Designing a nanobody against a Loigolactobacillus DUF2187 protein

The starting design is a 126-residue nanobody, modelled against a DUF2187 domain-containing protein from Loigolactobacillus. The target sequence may be just one domain of that protein.

Target: MFMAIEVGNLVRCKANGNMEADFSGTVEKVYENSALIAVTEYDEKDNMNIEDLQHKVIISLTKMKPIKAQK

Starting design: QVQLVESGGGLVQAGGSLRLSCAASGNISSRYVMGWYRQTPGSQRELVATIVMRRGGPAGNTNYVDSVKGRFTISGDNAKNTVYLQMSSLKPEDTAVYYCNLLQRSSSGDEVYAYWGQGTQVTVSS

The predicted pose of the binder on its target:
Amino acid sequence: MFMAIEVGNLVRCKANGNMEADFSGTVEKVYENSALIAVTEYDEKDNMNIEDLQHKVIISLTKMKPIKAQK
Amino acid sequence: QVQLVESGGGLVQAGGSLRLSCAASGNISSRYVMGWYRQTPGSQRELVATIVMRRGGPAGNTNYVDSVKGRFTISGDNAKNTVYLQMSSLKPEDTAVYYCNLLQRSSSGDEVYAYWGQGTQVTVSS
């Protein structure tokens, strides 16, 4: 793996069964093959999904990548 | 292409209050997310609060880390691209550098860009 995902990282995540579009958030917990994401950036089509999930999504580590800070 | 200017940090007694401000300028899209993160030495940045910002609309959905719920309030002025963090009932555990963050998507939607402010120190003494 090029870079490990750690608590506190900002990540962009691919849509999964719980979210209709890609989303972004902050890693809250890391598990063996997945992570709990506190979702902060999401498409309006997921407004109800985010409410139902209370802004938390567990998603595979293979479906996320770090967001790089812009200068 | 986007600049964030933070203010409002300082030294305060436990139980006290502070209000942080962050103004965004530059190439800002019609819908974006602003937020506050905090960091102590030797630790990763921790999410504190976020708010969905939208040109021409009211402030959008907010989200908070559990440890600040009921004590901190994030709000936004969409006309000024500015967010505020009202911090009340402050505890020594809230001592950290607080960073403003802005997340917005590229026009294609394929990329998310993250911008950070310089940080402002909040110190809560007992």

The nanobody lies across several target strands and their neighbouring loops. Its CDR1, CDR2 and nearby framework meet the target from Thr40 to Glu44, while CDR3 reaches target Arg12, Asp22, Glu41, Ile67 and Gln70. Framework residues Tyr37 and Trp116 rest on target Leu10.

All structures and binding outcomes here are computed estimates, and none has been measured. Numbering runs sequentially along each chain, without an antibody scheme. Every swap is in the nanobody, and each variant is compared with the parent, the best design up to that point.

1. What comes of three CDR3 swaps: asparagine 101 to tyrosine, glutamate 111 to aspartate and tyrosine 115 to asparagine? Prediction: The variant is less likely to bind, by the model. Tyr101 packs against target Leu10, which asparagine only grazed, and Asp111 stays at the fringe of target Arg12. However, the small Asn115 nearly loses touch with target Gln70, and binder Arg31 loses its salt bridge to target Glu44. These losses may outweigh the new packing. The parent stays.

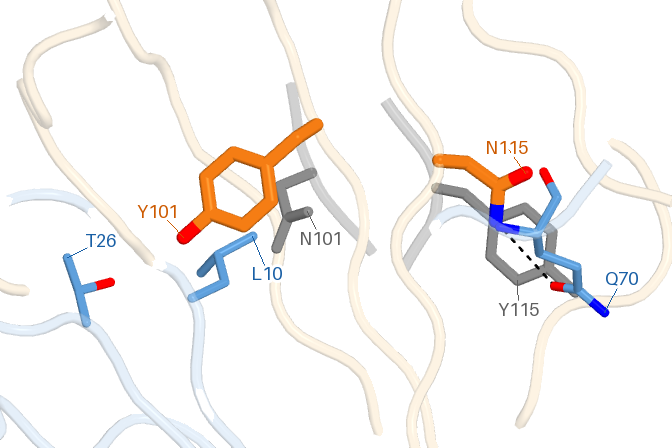
Tyrosine 115 to asparagine and asparagine 101 to tyrosine near target Leu10, Thr26 and Gln70, with old side chains gray, new ones orange and target residues blue. Only one of the repeated predictions is pictured each time, with dashes for its possible hydrogen bonds; only those that persist from model to model count as bonds in the text.

2. How does CDR3 take leucine 103 to threonine, aspartate 110 to glycine and tyrosine 113 to tryptophan? Prediction: By the model, binding becomes less likely. The larger Trp113 reaches target Lys68 as well as Gln70. But Thr103 only brushes target Leu10, where leucine also brushed Thr40 and Glu41, and Gly110 gives up a faint contact with target Arg12. No single swap can be blamed, and none is kept.

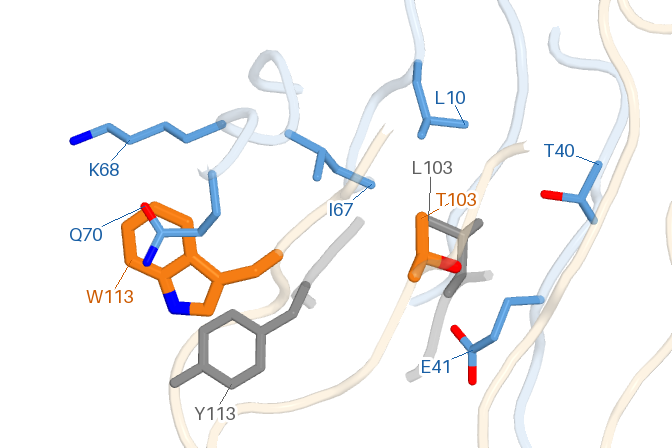
Tyrosine 113 to tryptophan and leucine 103 to threonine, with target Leu10, Thr40, Glu41, Lys68 and Gln70.

3. What about tyrosine 113 to histidine alone? Prediction: The model makes this variant far less likely to bind. It finds no reliable placement for the nanobody. In the parent, Tyr113 lies against target Gln70, and the smaller, more polar histidine ring may be a poor substitute there. Tyrosine stays.

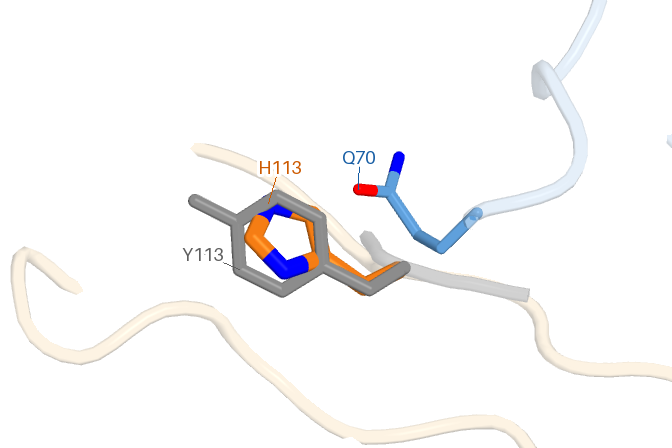
Tyrosine 113 to histidine beside target Gln70, with the variant laid onto the parent's pose.

4. What happens with valine 33 to threonine in CDR1, plus tyrosine 113 to aspartate? Prediction: Binding is far less likely, by the model. The parent packs Val33 against target Thr40 and Glu41, and Tyr113 against target Gln70, but the variant has no dependable pose. Aspartate replaces a broad ring with a short, charged group, a bigger chemical change than the one at 33, though this variant cannot separate them. The pair is dropped.

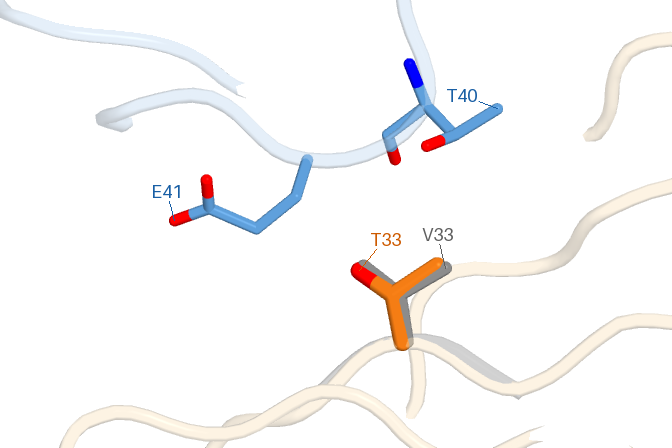
Valine 33 to threonine near target Thr40 and Glu41, with the variant overlaid on the parent's pose.

5. What follows from arginine 105 to lysine, glycine 109 to alanine and valine 112 to threonine, all in CDR3? Prediction: The model rates the variant far less likely to bind. Its position on the target becomes uncertain. Parent Arg105 forms a salt bridge with target Glu41 and a hydrogen bond to the backbone of target Asp22, a double role that lysine may struggle to fill. Gly109 bonds through its backbone to target Arg12, and Val112 packs on target Arg12 and Ile67. Any of the three could matter, and the parent stands.

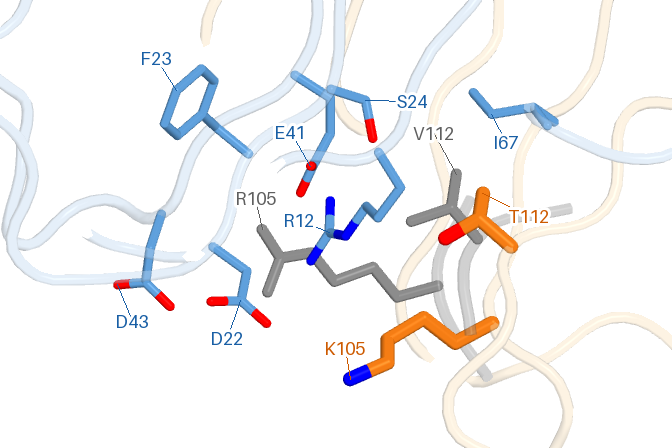
Valine 112 to threonine and arginine 105 to lysine, with target Arg12, Asp22, Glu41 and Ile67.

6. What does tyrosine 113 to phenylalanine do? Prediction: The variant is about as likely to bind as the parent, by the model. Phe113 rests on target Gln70 just as tyrosine does. The hydroxyl therefore seems dispensable, and the histidine result suggests that nonpolar surface counts for more. The parent is retained.

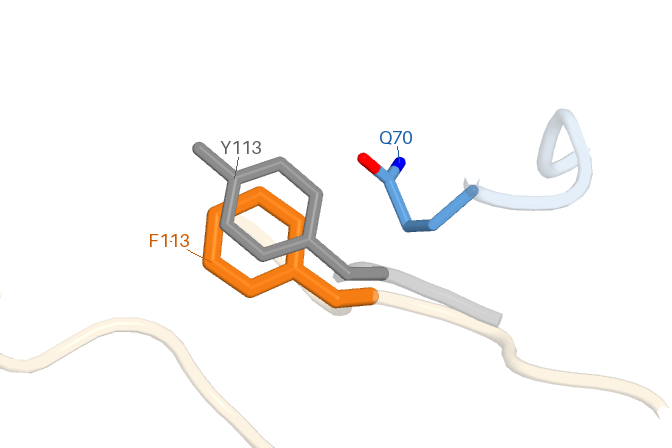
Tyrosine 113 to phenylalanine beside target Gln70.

7. How does the design fare with threonine 50 to phenylalanine in CDR2, arginine 105 to glycine and tyrosine 115 to asparagine? Prediction: It is far less likely to bind, by the model. No convincing pose emerges. Phenylalanine may crowd target Thr40, where Thr50 sits, and glycine has no side chain to bridge to target Glu41. Asn115 shortens the partner of target Gln70, but it allowed a pose in variant 1, so suspicion leans toward the other two. Nothing is kept.

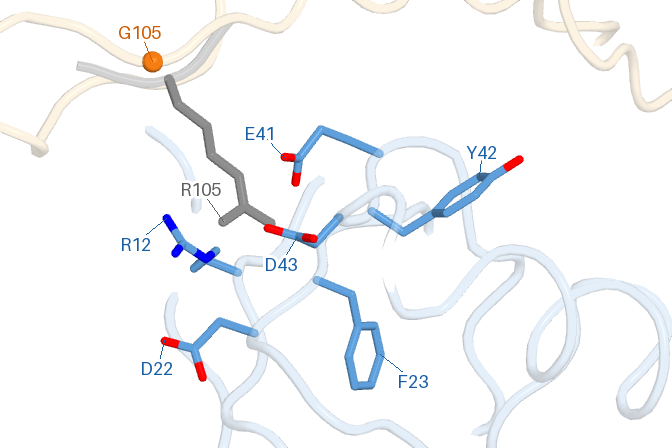
Arginine 105 to glycine near target Arg12, Asp22 and Glu41, with the variant laid onto the parent's pose.

8. What is the effect of glutamate 111 to alanine in CDR3? Prediction: By the model, the chance of binding falls steeply. The complex can no longer be placed with confidence. Glu111 only skims target Arg12, so its contacts do not explain this. A negative charge near that arginine may help, which would fit the pose surviving with aspartate in variant 1. Glutamate stays.

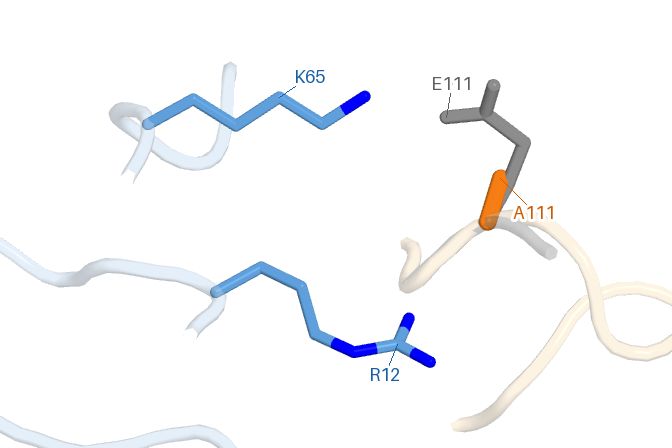
Glutamate 111 to alanine near target Arg12 and Lys65, with the variant superposed on the parent's pose.

9. What about valine 112 to threonine, alanine 114 to serine and tyrosine 115 to phenylalanine? Prediction: The model finds binding far less likely. Again it offers no trustworthy pose. In the parent, this end of CDR3 packs on target Arg12, Ile67 and Gln70, and Ala114 makes a backbone hydrogen bond with the Gln70 backbone. New hydroxyls at 112 and 114 may sit badly near target Ile67, although Phe115 cannot be ruled out. The variant is set aside.

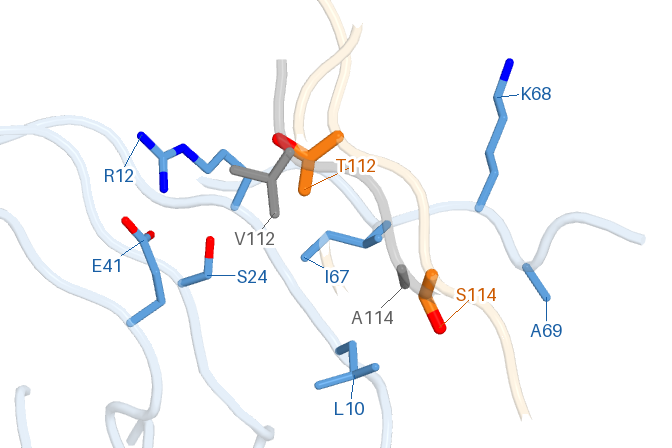
Valine 112 to threonine and alanine 114 to serine, with target Leu10, Arg12, Ile67 and Ala69.

10. What does valine 33 to threonine do by itself? Prediction: This variant is more likely to bind, by the model. Threonine is close to valine in shape and still packs on target Thr40. Its hydroxyl can also form hydrogen bonds, and Thr33 gains one to the Thr40 backbone, which probably explains the improvement. That points to Asp113 as the trouble in variant 4. Thr33 joins the parent.

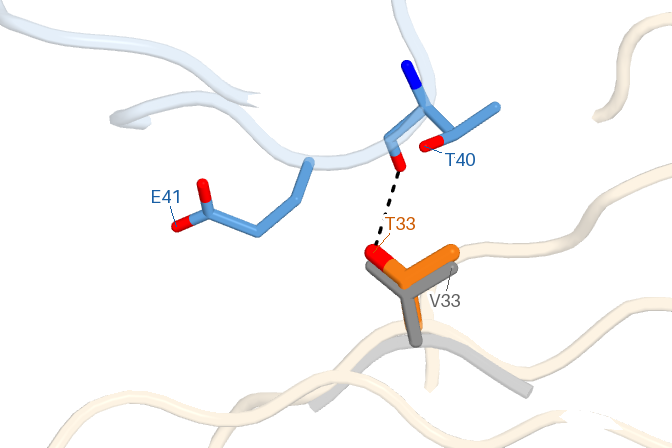
Valine 33 to threonine beside target Thr40 and Glu41.

11. What comes of leucine 103 to methionine with alanine 114 to leucine? Prediction: By the model, binding becomes more likely. Met103 packs on target Leu10 and Glu41, as leucine does in the current parent. Leu114 keeps the backbone bond to target Gln70 and adds packing on target Leu10, Ile67 and Ala69. Covering this nonpolar patch plausibly outweighs the lost links from binder Asp110 to target Arg12 and from binder Val112 to target Ile67. Neither swap is tested alone, and both are carried forward.

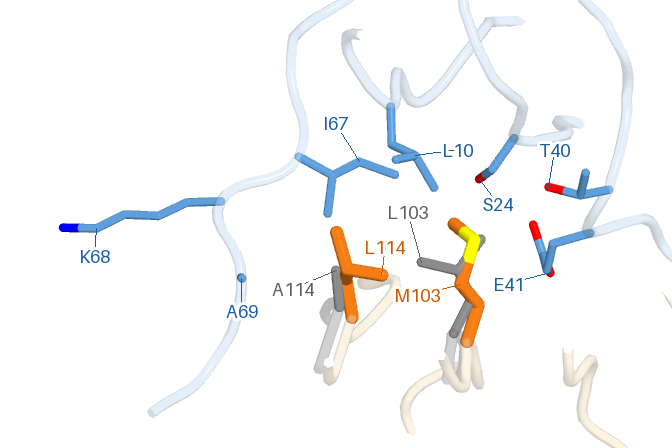
Alanine 114 to leucine and leucine 103 to methionine, with target Leu10, Glu41, Ile67 and Ala69.

12. How do serine 29 to glutamate in CDR1, threonine 50 to serine and tyrosine 113 to leucine work together? Prediction: The modelled likelihood of binding is essentially unchanged. Position 29 makes no lasting contact either way. Ser50 still meets target Thr40, and Leu113 still meets target Gln70, so an aromatic ring seems unnecessary at 113. A backbone bond to target Arg12 passes from binder Gly109 to Asp110. The parent stays.

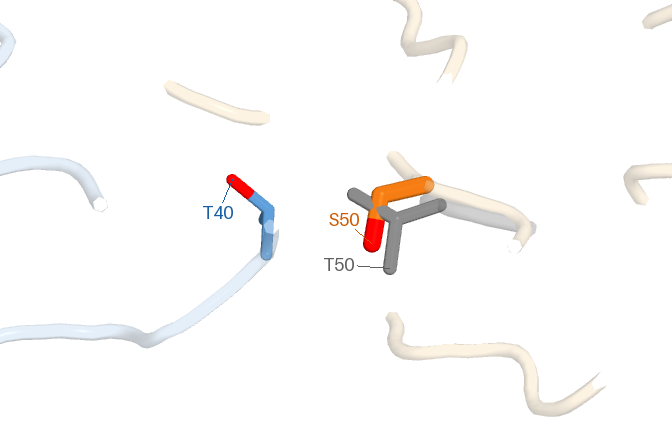
Threonine 50 to serine beside target Thr40.

13. And serine 29 to glutamate on its own? Prediction: The model sees binding as neither more nor less likely. Neither side chain steadily touches the target, so the added charge probably has little to act on. This also implies that the other two swaps in variant 12 are roughly neutral as a pair. Serine remains.

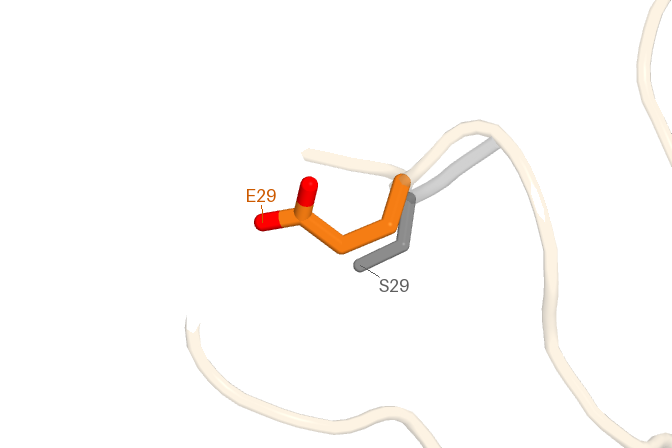
Serine 29 to glutamate, with no target residue close enough to be drawn.

14. What follows from arginine 31 to lysine in CDR1, valine 112 to alanine and leucine 114 to valine? Prediction: The variant is far less likely to bind, by the model. It has no well-defined pose. Parent Arg31 hydrogen-bonds to the backbone of target Tyr42 and lies against target Glu44, and lysine may not reproduce that geometry. The smaller residues at 112 and 114 may also cover less of target Arg12, Leu10 and Ile67. All three swaps are discarded.

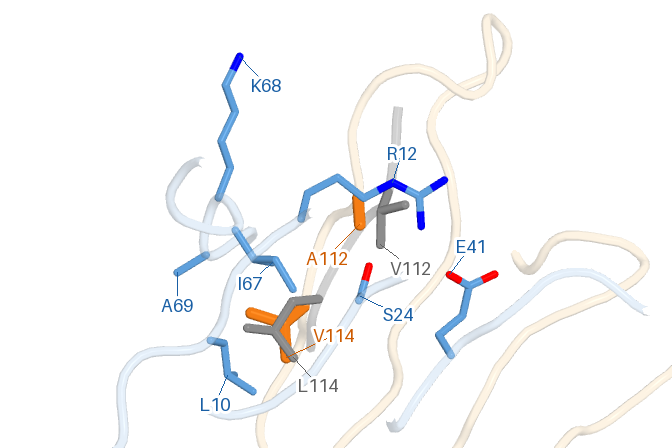
Leucine 114 to valine and valine 112 to alanine, with target Leu10, Arg12, Ile67 and Ala69.

15. What happens with threonine 50 to serine, arginine 54 to asparagine in CDR2 and tyrosine 113 to leucine? Prediction: The model rates this variant more likely to bind. Ser50 and Leu113 preserve the packing on target Thr40 and Gln70, while Asn54 gives up a salt bridge to target Glu44. Elsewhere, binder Asp110 regains its backbone bond to target Arg12, Val112 returns to target Ile67, and Arg105 stops packing on target Glu41. Comparison with variants 12 and 13 suggests Asn54 contributes, though its own contacts do not explain why. This becomes the parent.

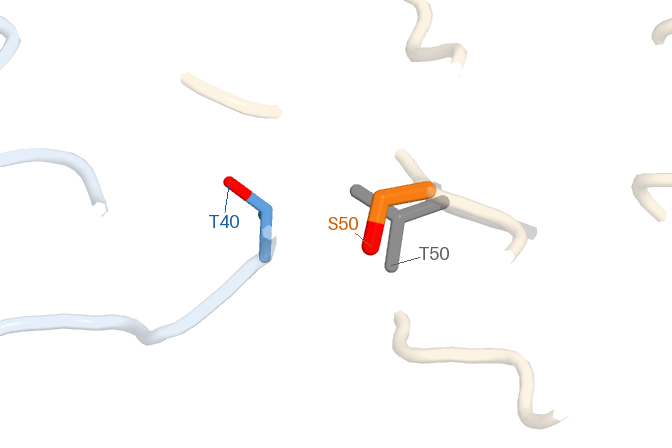
Threonine 50 to serine next to target Thr40.

16. What about arginine 31 to leucine, aspartate 110 to glutamate and tyrosine 115 to arginine? Prediction: Binding becomes far less likely, by the model. The nanobody finds no secure position. Leucine lacks the polar tip with which Arg31 can reach the backbone of target Tyr42. The longer Glu110 might disturb the loop's backbone bond to target Arg12, and Arg115 replaces the ring on target Gln70 with a flexible, charged chain. Their effects cannot be separated, and the parent holds.

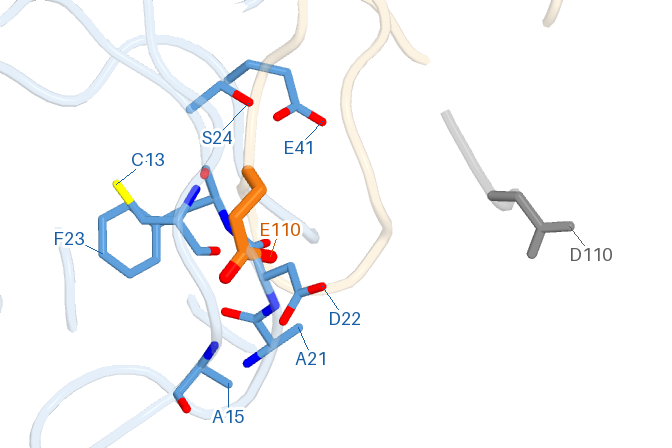
Aspartate 110 to glutamate near target Asp22, Phe23, Ser24 and Glu41, with the variant laid onto the parent's pose.

17. What comes of arginine 31 to tyrosine, valine 112 to proline and tyrosine 115 to aspartate? Prediction: By the model, this variant is far less likely to bind. It also sits differently on the target. Binder Tyr31 leaves target Tyr42 and Glu44 for Asn18, Asn49, Asp52 and Leu53. Pro112 trades packing on target Arg12 and Ile67 for a backbone bond to target Asn33, and Asp115 moves from target Gln70 to the target's own Tyr31. Changing three contact residues together probably undermines the original pose, and the variant is dropped.

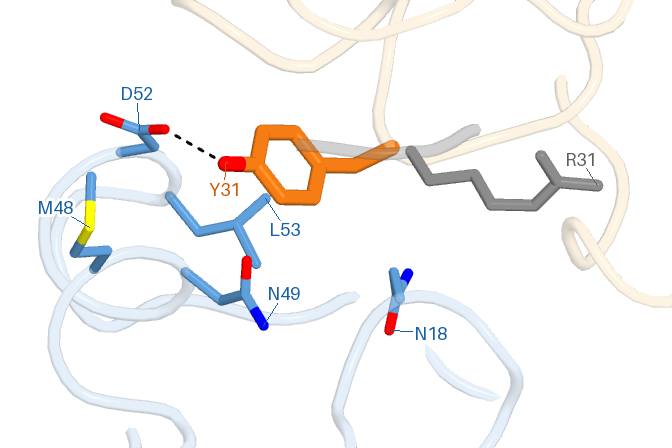
Arginine 31 to tyrosine near target Asn18, Asn49, Asp52 and Leu53, with the parent laid onto the new pose.

The best design is variant 15, which carries Thr33, Ser50, Asn54, Met103, Leu113 and Leu114. By the model, it is far more likely to bind than the starting design, and its interface is predicted with confidence.

Final design: QVQLVESGGGLVQAGGSLRLSCAASGNISSRYTMGWYRQTPGSQRELVASIVMNRGGPAGNTNYVDSVKGRFTISGDNAKNTVYLQMSSLKPEDTAVYYCNLMQRSSSGDEVLLYWGQGTQVTVSS

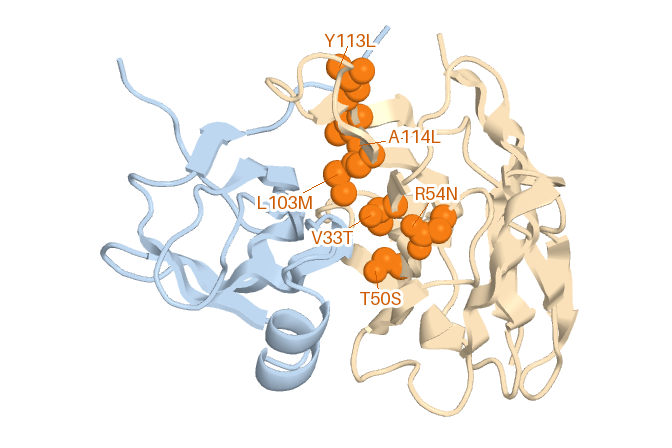
The final complex, with the target pale blue, the binder pale orange and side chains that differ from the start shown as orange spheres.

What does this target want from a binder? Along target Thr40 to Glu44, the predictions favor polar partners that can reach the backbone: threonine at binder position 33 for Thr40, and arginine at 31 for Tyr42. They also favor a small residue at 50, and arginine at 105 to link target Glu41 and Asp22. The salt bridge from position 54 appears expendable.

Around target Leu10, Ile67 and Ala69, the predictions favor nonpolar packing from binder Met103, Val112 and Leu114. Against target Gln70, they favor tyrosine at 115 and accept tyrosine, phenylalanine or leucine at 113.

The clearest things to avoid are histidine or aspartate at 113 and alanine in place of Glu111. Every variant that replaces Arg31, Arg105, Val112 or Tyr115 is also predicted to do worse, but those swaps always come with others, so the case for each residue is less certain.